# Reading a nanobody's grip on RelE

## The starting design and how it sits

The target is the toxin RelE from Candidatus Gottesmanbacteria, and the binder is a nanobody of 124 residues. RelE toxins are known for cutting messenger RNA on the ribosome. Nothing here has been tested at the bench: structures and outcomes alike are computed predictions.

Target sequence: MELIIHTEVDAFVATLEKPTRSKWTRHLLLLEQYGKALGMPHARKITSTLSELRIRGTQEVRALYAFEQGRICILHAFLKKTQKIPAREIATAEKRRQALTMT

Starting binder sequence: QVQLVESGGGLVQAGDSLTLSCAASGRTSSIGDMGWFRQHPGKEREFVASIRSSDGSTYYADSVKGRFTISRDDVKNMVYLQMNSLKPEDTAVYYCAASEFLSFRLYLDAVAYWGQGTQVTVSS

Predicted complex (target, then binder):
Amino acid sequence: MELIIHTEVDAFVATLEKPTRSKWTRHLLLLEQYGKALGMPHARKITSTLSELRIRGTQEVRALYAFEQGRICILHAFLKKTQKIPAREIATAEKRRQALTMT
Amino acid sequence: QVQLVESGGGLVQAGDSLTLSCAASGRTSSIGDMGWFRQHPGKEREFVASIRSSDGSTYYADSVKGRFTISRDDVKNMVYLQMNSLKPEDTAVYYCAASEFLSFRLYLDAVAYWGQGTQVTVSS
């Protein structure tokens, strides 16, 4: 299943430490291979439309993604600072997801 | 916000060449994939060519491969479509398009910004 990546996510990943960037690449390969079947500890559903990709280690990275038009859309990424995903991170991802479904 | 403005369309004879230009302005750092679609009379828009901002990778529709070349000038925020060996079936309105996503190619459903369109007419 093909991945598309928001430019803000690409820019964020460029700021990560090299070991974390390597893990990011590996987790995207897992997501590409397994799609909707990818689950814990790597991924989980957050809302009816959004899922969370979990990159653990020295830097704790979370990426919010969705399945749209047969593609995996990487919408938003951030450093995990709290147990619950802040509402603002979810809102950013949802806004970007909705832009893909508009005509 | 990003604005796209096309130029370079016109009337030409079969076998001629044209270069289309697209100037991007505004928040151009948000642009991922950029490229061209075209719309034949009475038909839906179809993909022509795209270029990815992150690495300059290009992708072409089979119908134009070998005849058309897409290129980018990052300093000027310009994208060009060099159209060689034009055929009557290339007659269409050509639209510059951009998305905020990086992907294999520019997908229609990922387009966030459209230009106004420029007419290309190729007579026999």
């Amino acid at each position: 299943m093909e991945l598309i990546i928001h430019t803000e996510v690409d820019a964020f990943v460029a700021t990560l430490e090299k070991p974390t960037r390597s893990k990011w690449t590996r987790h995207l390969l897992l997501l590409e291979q397994y799609g909707k079947a990818l689950g814990m500890p790597h991924a989980r559903k957050i809302t009816s439309t959004l899922s969370e990709l979990r990159i653990r280690g020295t830097q704790e990275v979370r990426a919010l993604y969705a399945f749209e038009q047969g593609r995996i859309c990487i919408l938003h990424a951030f450093l995990k600072k709290t147990q619950k995903i802040p509402a603002r991170e979810i809102a950013t991802a949802e806004k970007r997801r909705q832009a893909l479904t508009m005509t | 916000q990003v604005q796209l403005v096309e130029s370079g369309g016109g009337l030409v004879q079969a076998g001629d060449s044209l270069t289309l230009s697209c100037a991007a302005s505004g928040r151009t750092s948000s642009i991922g994939d950029m490229g061209w679609f075209r719309q034949h009379p009475g038909k839906e828009r179809e993909f022509v060519a795209s270029i990815r901002s992150s690495d300059g990778s290009t992708y072409y529709a089979d119908s134009v491969k070998g005849r058309f070349t897409i290129s980018r000038d990052d300093v000027k925020n310009m994208v060009y479509l060099q159209m060689n060996s034009l055929k009557p079936e290339d007659t269409a309105v050509y639209y510059c398009a951009a998305s905020e996503f990086l992907s294999f190619r520019l997908y229609l459903d990922a387009v966030a910004y459209w230009g106004q369109g420029t007419q290309v007419t190729v007579s026999s």

Binder numbering simply counts along the chain, so it does not follow an antibody scheme.

In the modelled complex, the binder's CDR3 does most of the work. Its F101 sits among the target's I4, I5, H6, L75 and L100, a largely greasy patch. Next to it, binder L102 shares a backbone-to-backbone hydrogen bond with target I5 and rests its side chain against T7 and D10. Binder E100 hydrogen-bonds to target H6 and also reaches T7 through its backbone. Further along the loop, Y107 contacts the target's E2 and R71, while D109 forms a salt bridge with R71. CDR1 adds a backbone hydrogen bond from S30 to T7.

In each round, replacements are made on the current lead, the best design so far by the model. Try to guess each outcome before reading on.

## The CDR3 centre and its neighbours

What happens when the greasy patch meets a tyrosine and the salt bridge loses its charge, through F101Y and D109N together? Computed binding goes up, and this pair becomes the current lead. Y101 keeps every neighbour F101 had: the target's I4, I5, H6, L75 and L100. N109 still lies against Q69, but a hydrogen bond to R71 takes the place of the salt bridge, and its backbone now bonds to T103. Binder Y107 also gains contact with I4. Tyrosine keeps the aromatic ring while adding a polar group, which may suit a patch that includes a histidine. Because the replacements came together, neither can be given the credit.

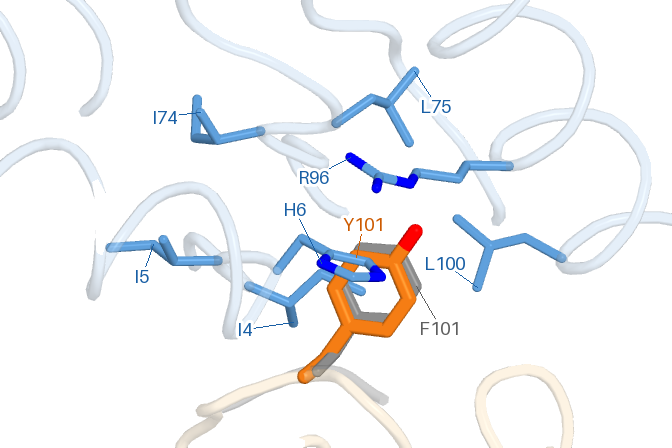
Close-up of F101Y, with the old side chain in gray, the new one in orange and the target's I4, I5, H6, I74, L75, R96 and L100 in blue. In every panel, a dashed line is a polar contact in that particular model; some don't hold up in repeat predictions, and the text doesn't count them.

Can two residues be swapped for others of the same charge, with R27K in CDR1 and E100D in CDR3? The pair is predicted to be strongly damaging, and the current lead stays. Before the change, R27 only grazes the target's E8, whereas E100 bonds to H6 with its side chain and to T7 through its backbone. Afterwards the model cannot place either residue reliably. Aspartate is shorter than glutamate, so it may not reach H6 as well, but this round does not separate the two replacements.

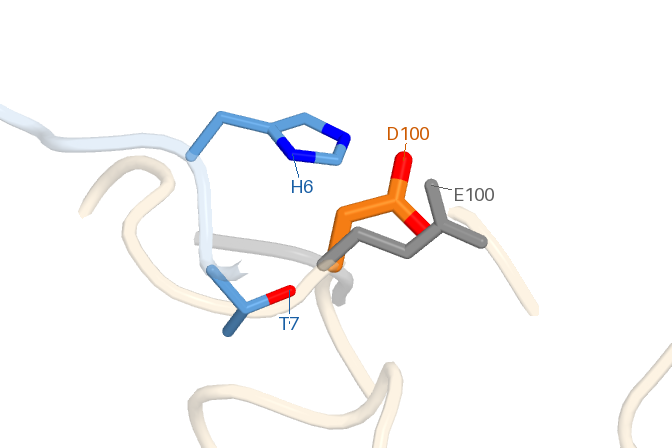
Close-up of E100D, with the variant laid onto the earlier design's pose and the target's H6 and T7 drawn.

Next, L102P and F104W change two CDR3 positions at once. Does the loop accept a proline and a bulkier aromatic? By the model, this version is far less likely to bind, so it is not carried forward. In the current lead, L102 holds target I5 by its backbone and touches T7 and D10, while F104 has only a light touch on E2. Neither new residue receives a trustworthy position. Proline is more rigid than leucine and tryptophan is larger than phenylalanine, so either could plausibly disturb the loop; the pair alone cannot say which does.

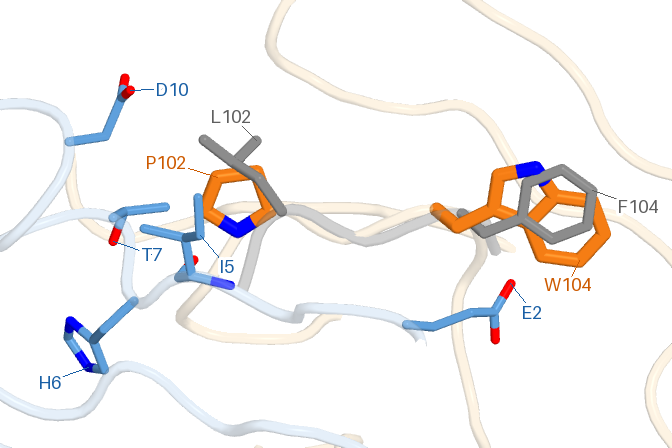
Close-up of F104W and L102P, with the variant laid onto the earlier design's pose and the target's E2, I5, H6, T7 and D10 drawn.

What if L102 alone becomes a small polar residue, L102S? Computed binding goes down by a wide margin, and the lead is unchanged. The leucine's backbone bond to target I5 and its contacts with T7 and D10 give way to a serine whose placement is unreliable. A likely reason is size and polarity: serine cannot supply leucine's greasy bulk.

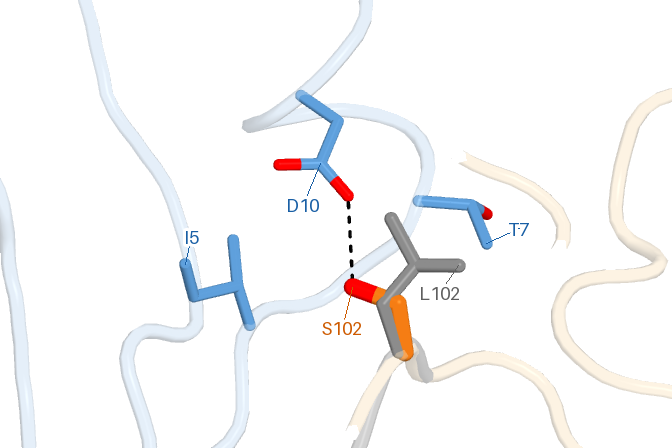
Close-up of L102S, with the target's I5, T7 and D10 drawn.

## CDR1 beside the CDR3 loop

I31 sits in CDR1, near the target's T7. Would the larger, aromatic side chain of I31Y serve better there? The replacement is predicted to be very damaging, and the current lead remains. The contacts do not explain why, since isoleucine and tyrosine alike make only slight contact with T7.

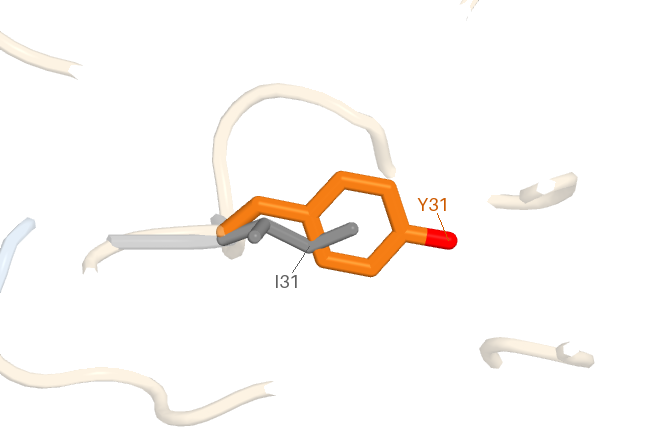
Close-up of I31Y; no target residue is close enough to be drawn.

Now the proline returns without its tryptophan partner: how does L102P do alone? It is much less likely to bind, by the model, and is set aside. As before, L102's bond to target I5 and its contacts with T7 and D10 are replaced by a residue without a dependable position. Proline is smaller and stiffer than leucine, which may be enough to upset this stretch. The result also shows that L102P is sufficient for a large predicted loss without F104W.

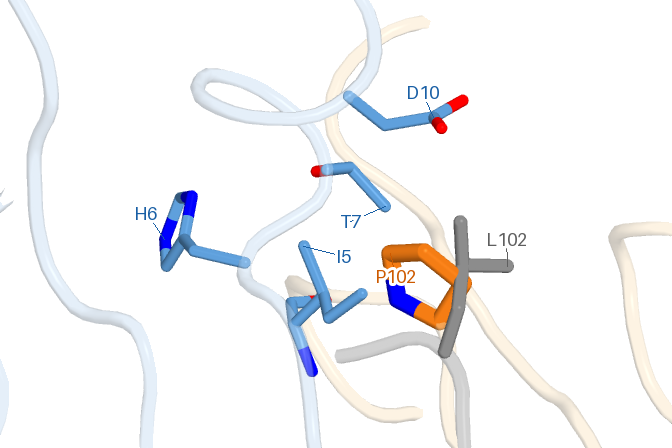
Close-up of L102P, with the variant laid onto the earlier design's pose and the target's I5, H6, T7 and D10 drawn.

Suppose Y101 goes back to phenylalanine while CDR1 gains a longer polar side chain: Y101F with G32Q. Computed binding goes down sharply, and the lead stands. Y101 had been lying against the target's I4, I5, H6, L75 and L100, while G32 merely brushed T7. In the new model neither position is settled. Glutamine is far bulkier than glycine and might crowd this region, but the two changes are not isolated, so the loss cannot be assigned to the missing tyrosine.

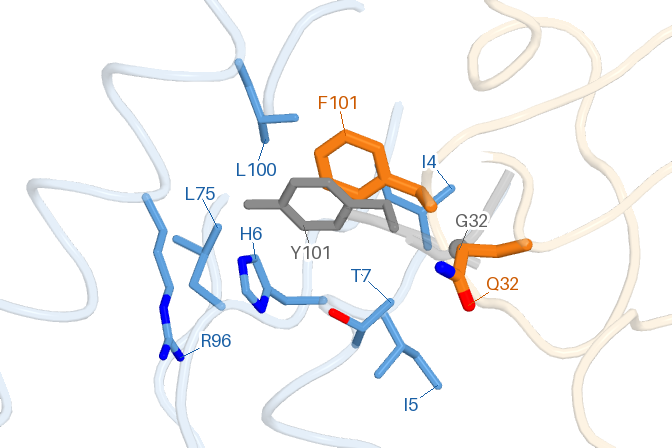
Close-up of Y101F and G32Q, with the target's I4, I5, H6, T7, L75, R96 and L100 drawn.

What remains if position 102 has no side chain to speak of, as in L102G? This replacement, too, is predicted to be heavily damaging, and the current lead is kept. Leucine's contacts with target T7 and D10, and its backbone bond to I5, are no longer modelled with confidence. Glycine offers none of leucine's greasy bulk, a probable cause of the loss.

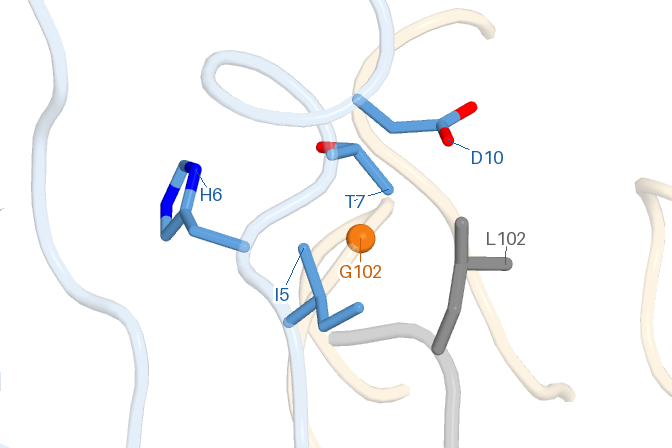
Close-up of L102G, with the variant laid onto the earlier design's pose and the target's I5, H6, T7 and D10 drawn.

## The far side of CDR3, around E2 and R71

Y107 hydrogen-bonds to the target's E2 and lies against I4 and R71. Can glutamine, polar but not aromatic, take over in Y107Q? Computed binding goes down, a plain loss rather than a drastic one, and the lead stays. Q107 bonds to both E2 and R71, and binder N109 picks up a bond to Q69. Yet the packing on I4 and R71 disappears. The extra polar contacts apparently do not make up for the lost aromatic ring.

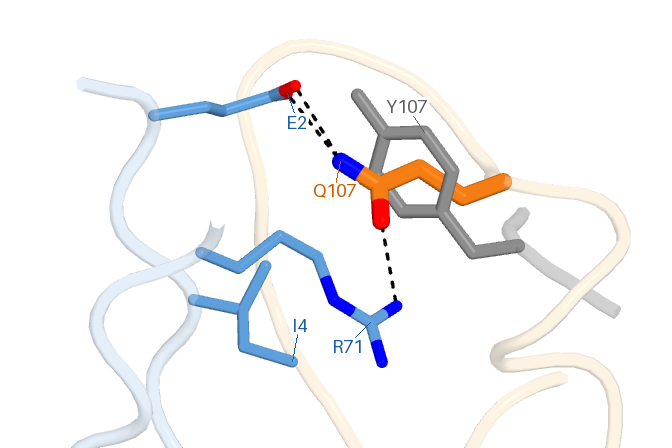
Close-up of Y107Q, with the target's E2, I4 and R71 drawn.

Would a close relative of leucine work at position 102 if V111 also changed, giving L102I and V111Q? The pair is much less likely to bind, by the model, and is not adopted. I102 keeps the backbone bond to target I5 and the contact with D10 but loses T7; V111's light touch on T103 vanishes with Q111. The whole pose shifts. F104 gains contacts with L3 and I5, while S103 and Y107 lose theirs with I4, and Y107 also loses its bond to E2. Isoleucine is as greasy as leucine but differently shaped, which may matter, though V111Q could equally contribute.

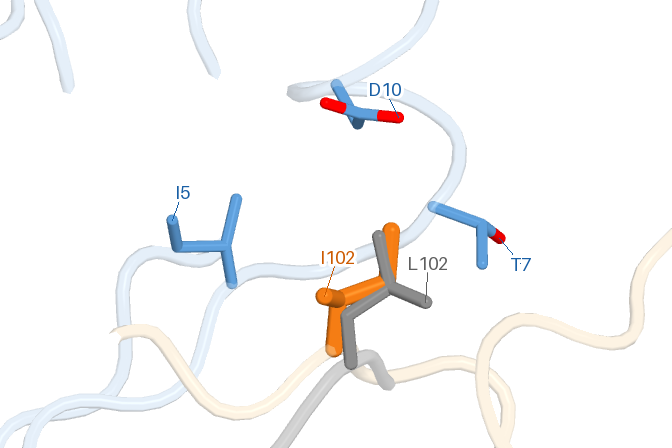
Close-up of L102I, with the target's I5, T7 and D10 drawn.

If glutamine is one answer at position 107, what about a negative charge, Y107E? This is predicted to be damaging, again plainly rather than severely, and the lead does not change. E107 still lies against target R71, but the bond to E2 and the packing on I4 are gone; N109 gains a bond to Q69. Glutamate loses the aromatic ring, as glutamine did, and also places a negative charge near the negatively charged E2, a likely handicap.

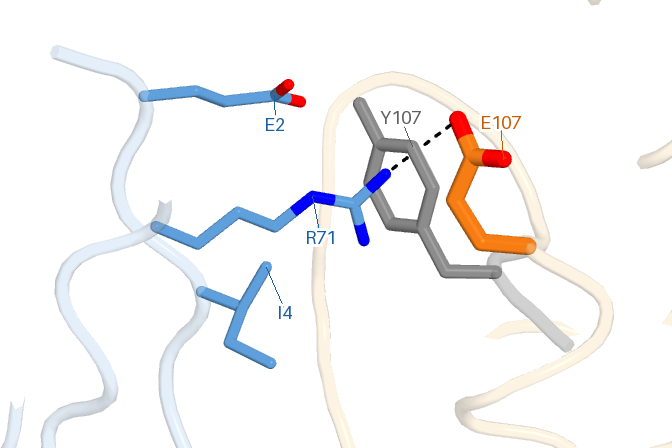
Close-up of Y107E, with the target's E2, I4 and R71 drawn.

At position 104, the current lead has a phenylalanine that scarcely meets the target's E2. What does the smaller F104L do? Computed binding goes up by a large margin, and this version becomes the current lead. L104 now rests against E2 and bonds to it through its backbone, and Y107 packs on E2 as well. The smaller side chain may let the loop settle closer to this part of the target.

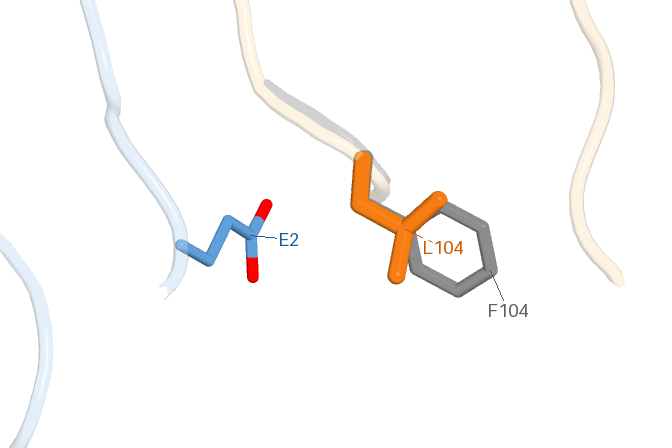
Close-up of F104L, with the target's E2 drawn.

In this new lead, N109 packs on the target's Q69 and its side chain bonds to R71 and to the backbone of L100. Could a long, positive side chain do the job, as in N109K? It is predicted to be highly damaging, and the lead holds. K109 keeps Q69 and bonds to the backbone of T103, but gives up R71 and L100, and L104's backbone bond to E2 is lost too. Lysine and R71 are both positive, so repulsion is a reasonable explanation.

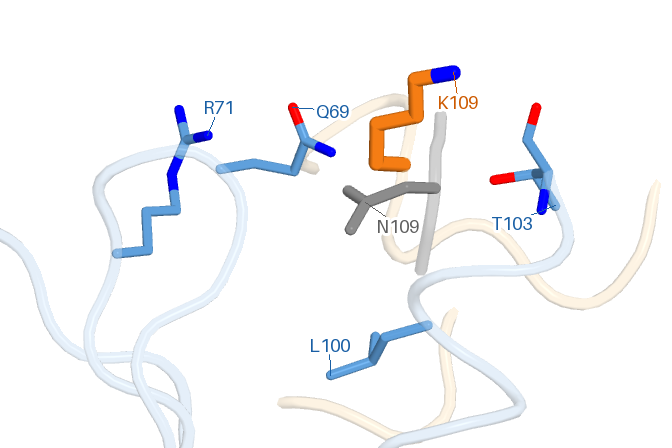
Close-up of N109K, with the target's Q69, R71, L100 and T103 drawn.

Does position 104 need a greasy side chain, or will the small, polar one of L104T do? The replacement is tolerated: predicted binding is about the same, and the lead, with L104, is retained. T104 keeps the backbone bond to target E2 and trades leucine's packing for a side-chain hydrogen bond to the same residue. One kind of contact seems to compensate for the other.

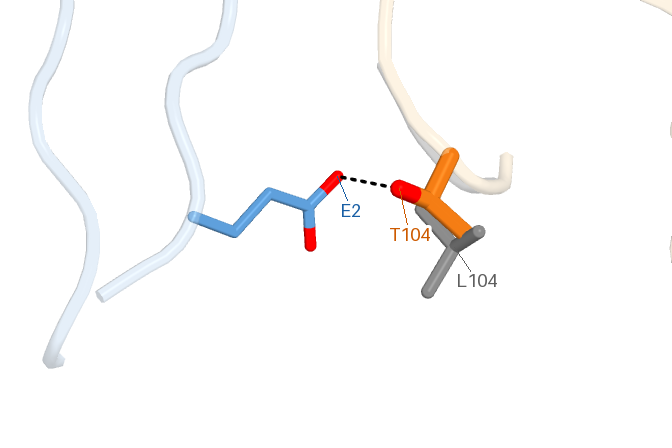
Close-up of L104T, with the target's E2 drawn.

## The CDR3 centre revisited

What if both central residues become large aromatics, through Y101W and L102F? Computed binding goes down greatly, and the current lead is unchanged. Y101's contacts with the target's greasy patch, and L102's with I5, T7 and D10, give way to two residues the model cannot place with confidence. Both newcomers are bulkier than what they replace, so crowding is possible, but their effects cannot be told apart.

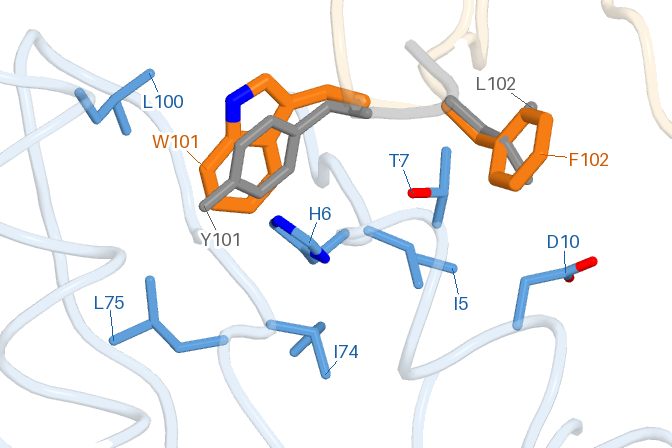
Close-up of Y101W and L102F, with the target's I5, H6, T7, D10, I74, L75 and L100 drawn.

L102S was first tried before L104 arrived. Does it fare differently on the present lead? It does not: the model again makes it far less likely to bind, and the lead is kept. L102's bond to target I5 and its contacts with T7 and D10 once more have no reliable replacement. The better-seated L104 does not appear to offset the loss of a large greasy side chain.

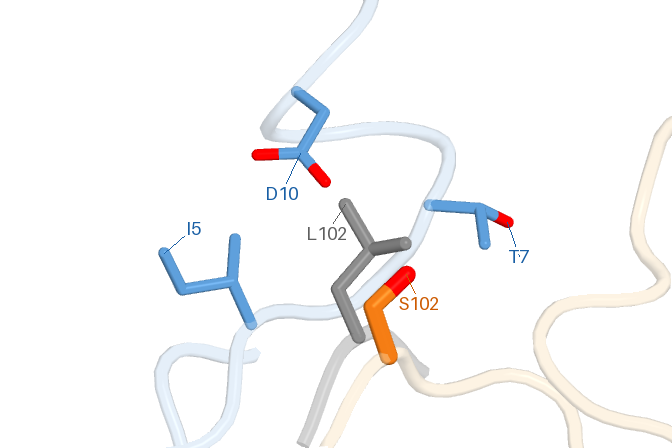
Close-up of L102S, with the target's I5, T7 and D10 drawn.

Finally for this patch, can Y101 shrink to a small polar residue, Y101T, with nothing else altered? The replacement is predicted to be severely damaging, and it is not carried forward. Y101's contacts with the target's I4, I5, H6, L75 and L100 all vanish, T101 makes no lasting contact, and the binder adopts a different pose. Threonine has neither the size nor the aromatic ring to fill tyrosine's role, which probably explains the change.

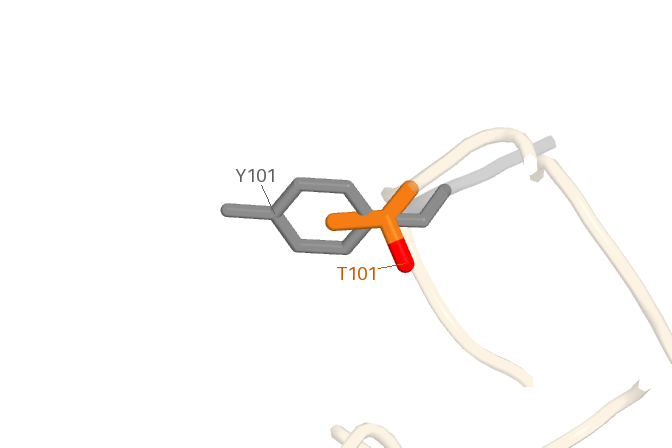
Close-up of Y101T, with the old binder laid onto the new pose; no target residue is close enough to be drawn.

## The best design and what this target wants

The overall best design carries F101Y, D109N and F104L, and its computed binding is far better than the starting design's.

Best binder sequence: QVQLVESGGGLVQAGDSLTLSCAASGRTSSIGDMGWFRQHPGKEREFVASIRSSDGSTYYADSVKGRFTISRDDVKNMVYLQMNSLKPEDTAVYYCAASEYLSLRLYLNAVAYWGQGTQVTVSS

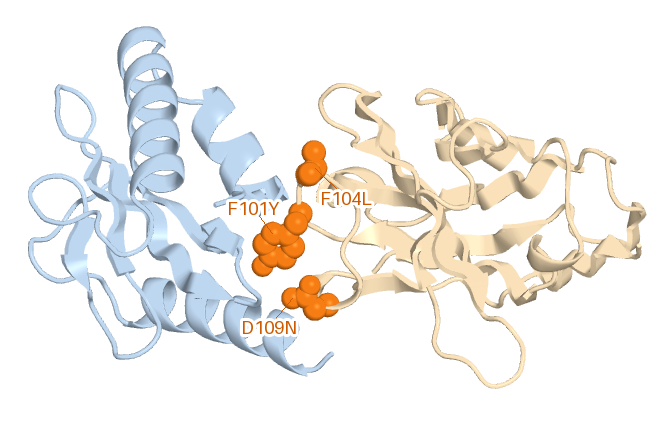
The whole complex, with the target in pale blue, the binder in pale orange and the side chains that differ from the start as orange spheres.

The predictions favor a CDR3 with a greasy, aromatic centre and polar contacts on either side. At position 101, a large aromatic suits the patch formed by the target's I4, I5, H6, L75 and L100. Tyrosine is the best choice seen, and threonine is to be avoided; phenylalanine and tryptophan were never compared with it in isolation. Position 102 favors leucine. Serine, glycine and proline each cost a great deal alone, while isoleucine and phenylalanine were tried only alongside other changes.

Near the target's E2, position 104 favors leucine or threonine over phenylalanine, and tryptophan remains unresolved. Position 107 favors tyrosine, since neither a polar nor a negatively charged substitute makes up for its ring. Beside R71, position 109 favors a neutral asparagine and disfavors a positive lysine; its advantage over aspartate was seen only together with F101Y.

E100, with its bonds to H6 and T7, is worth keeping, although its shortening was tested only with R27K. In CDR1, I31 is best left alone, for reasons the contacts do not reveal, while the separate effects of changing R27 and G32 remain open. The same goes for V111 in CDR3.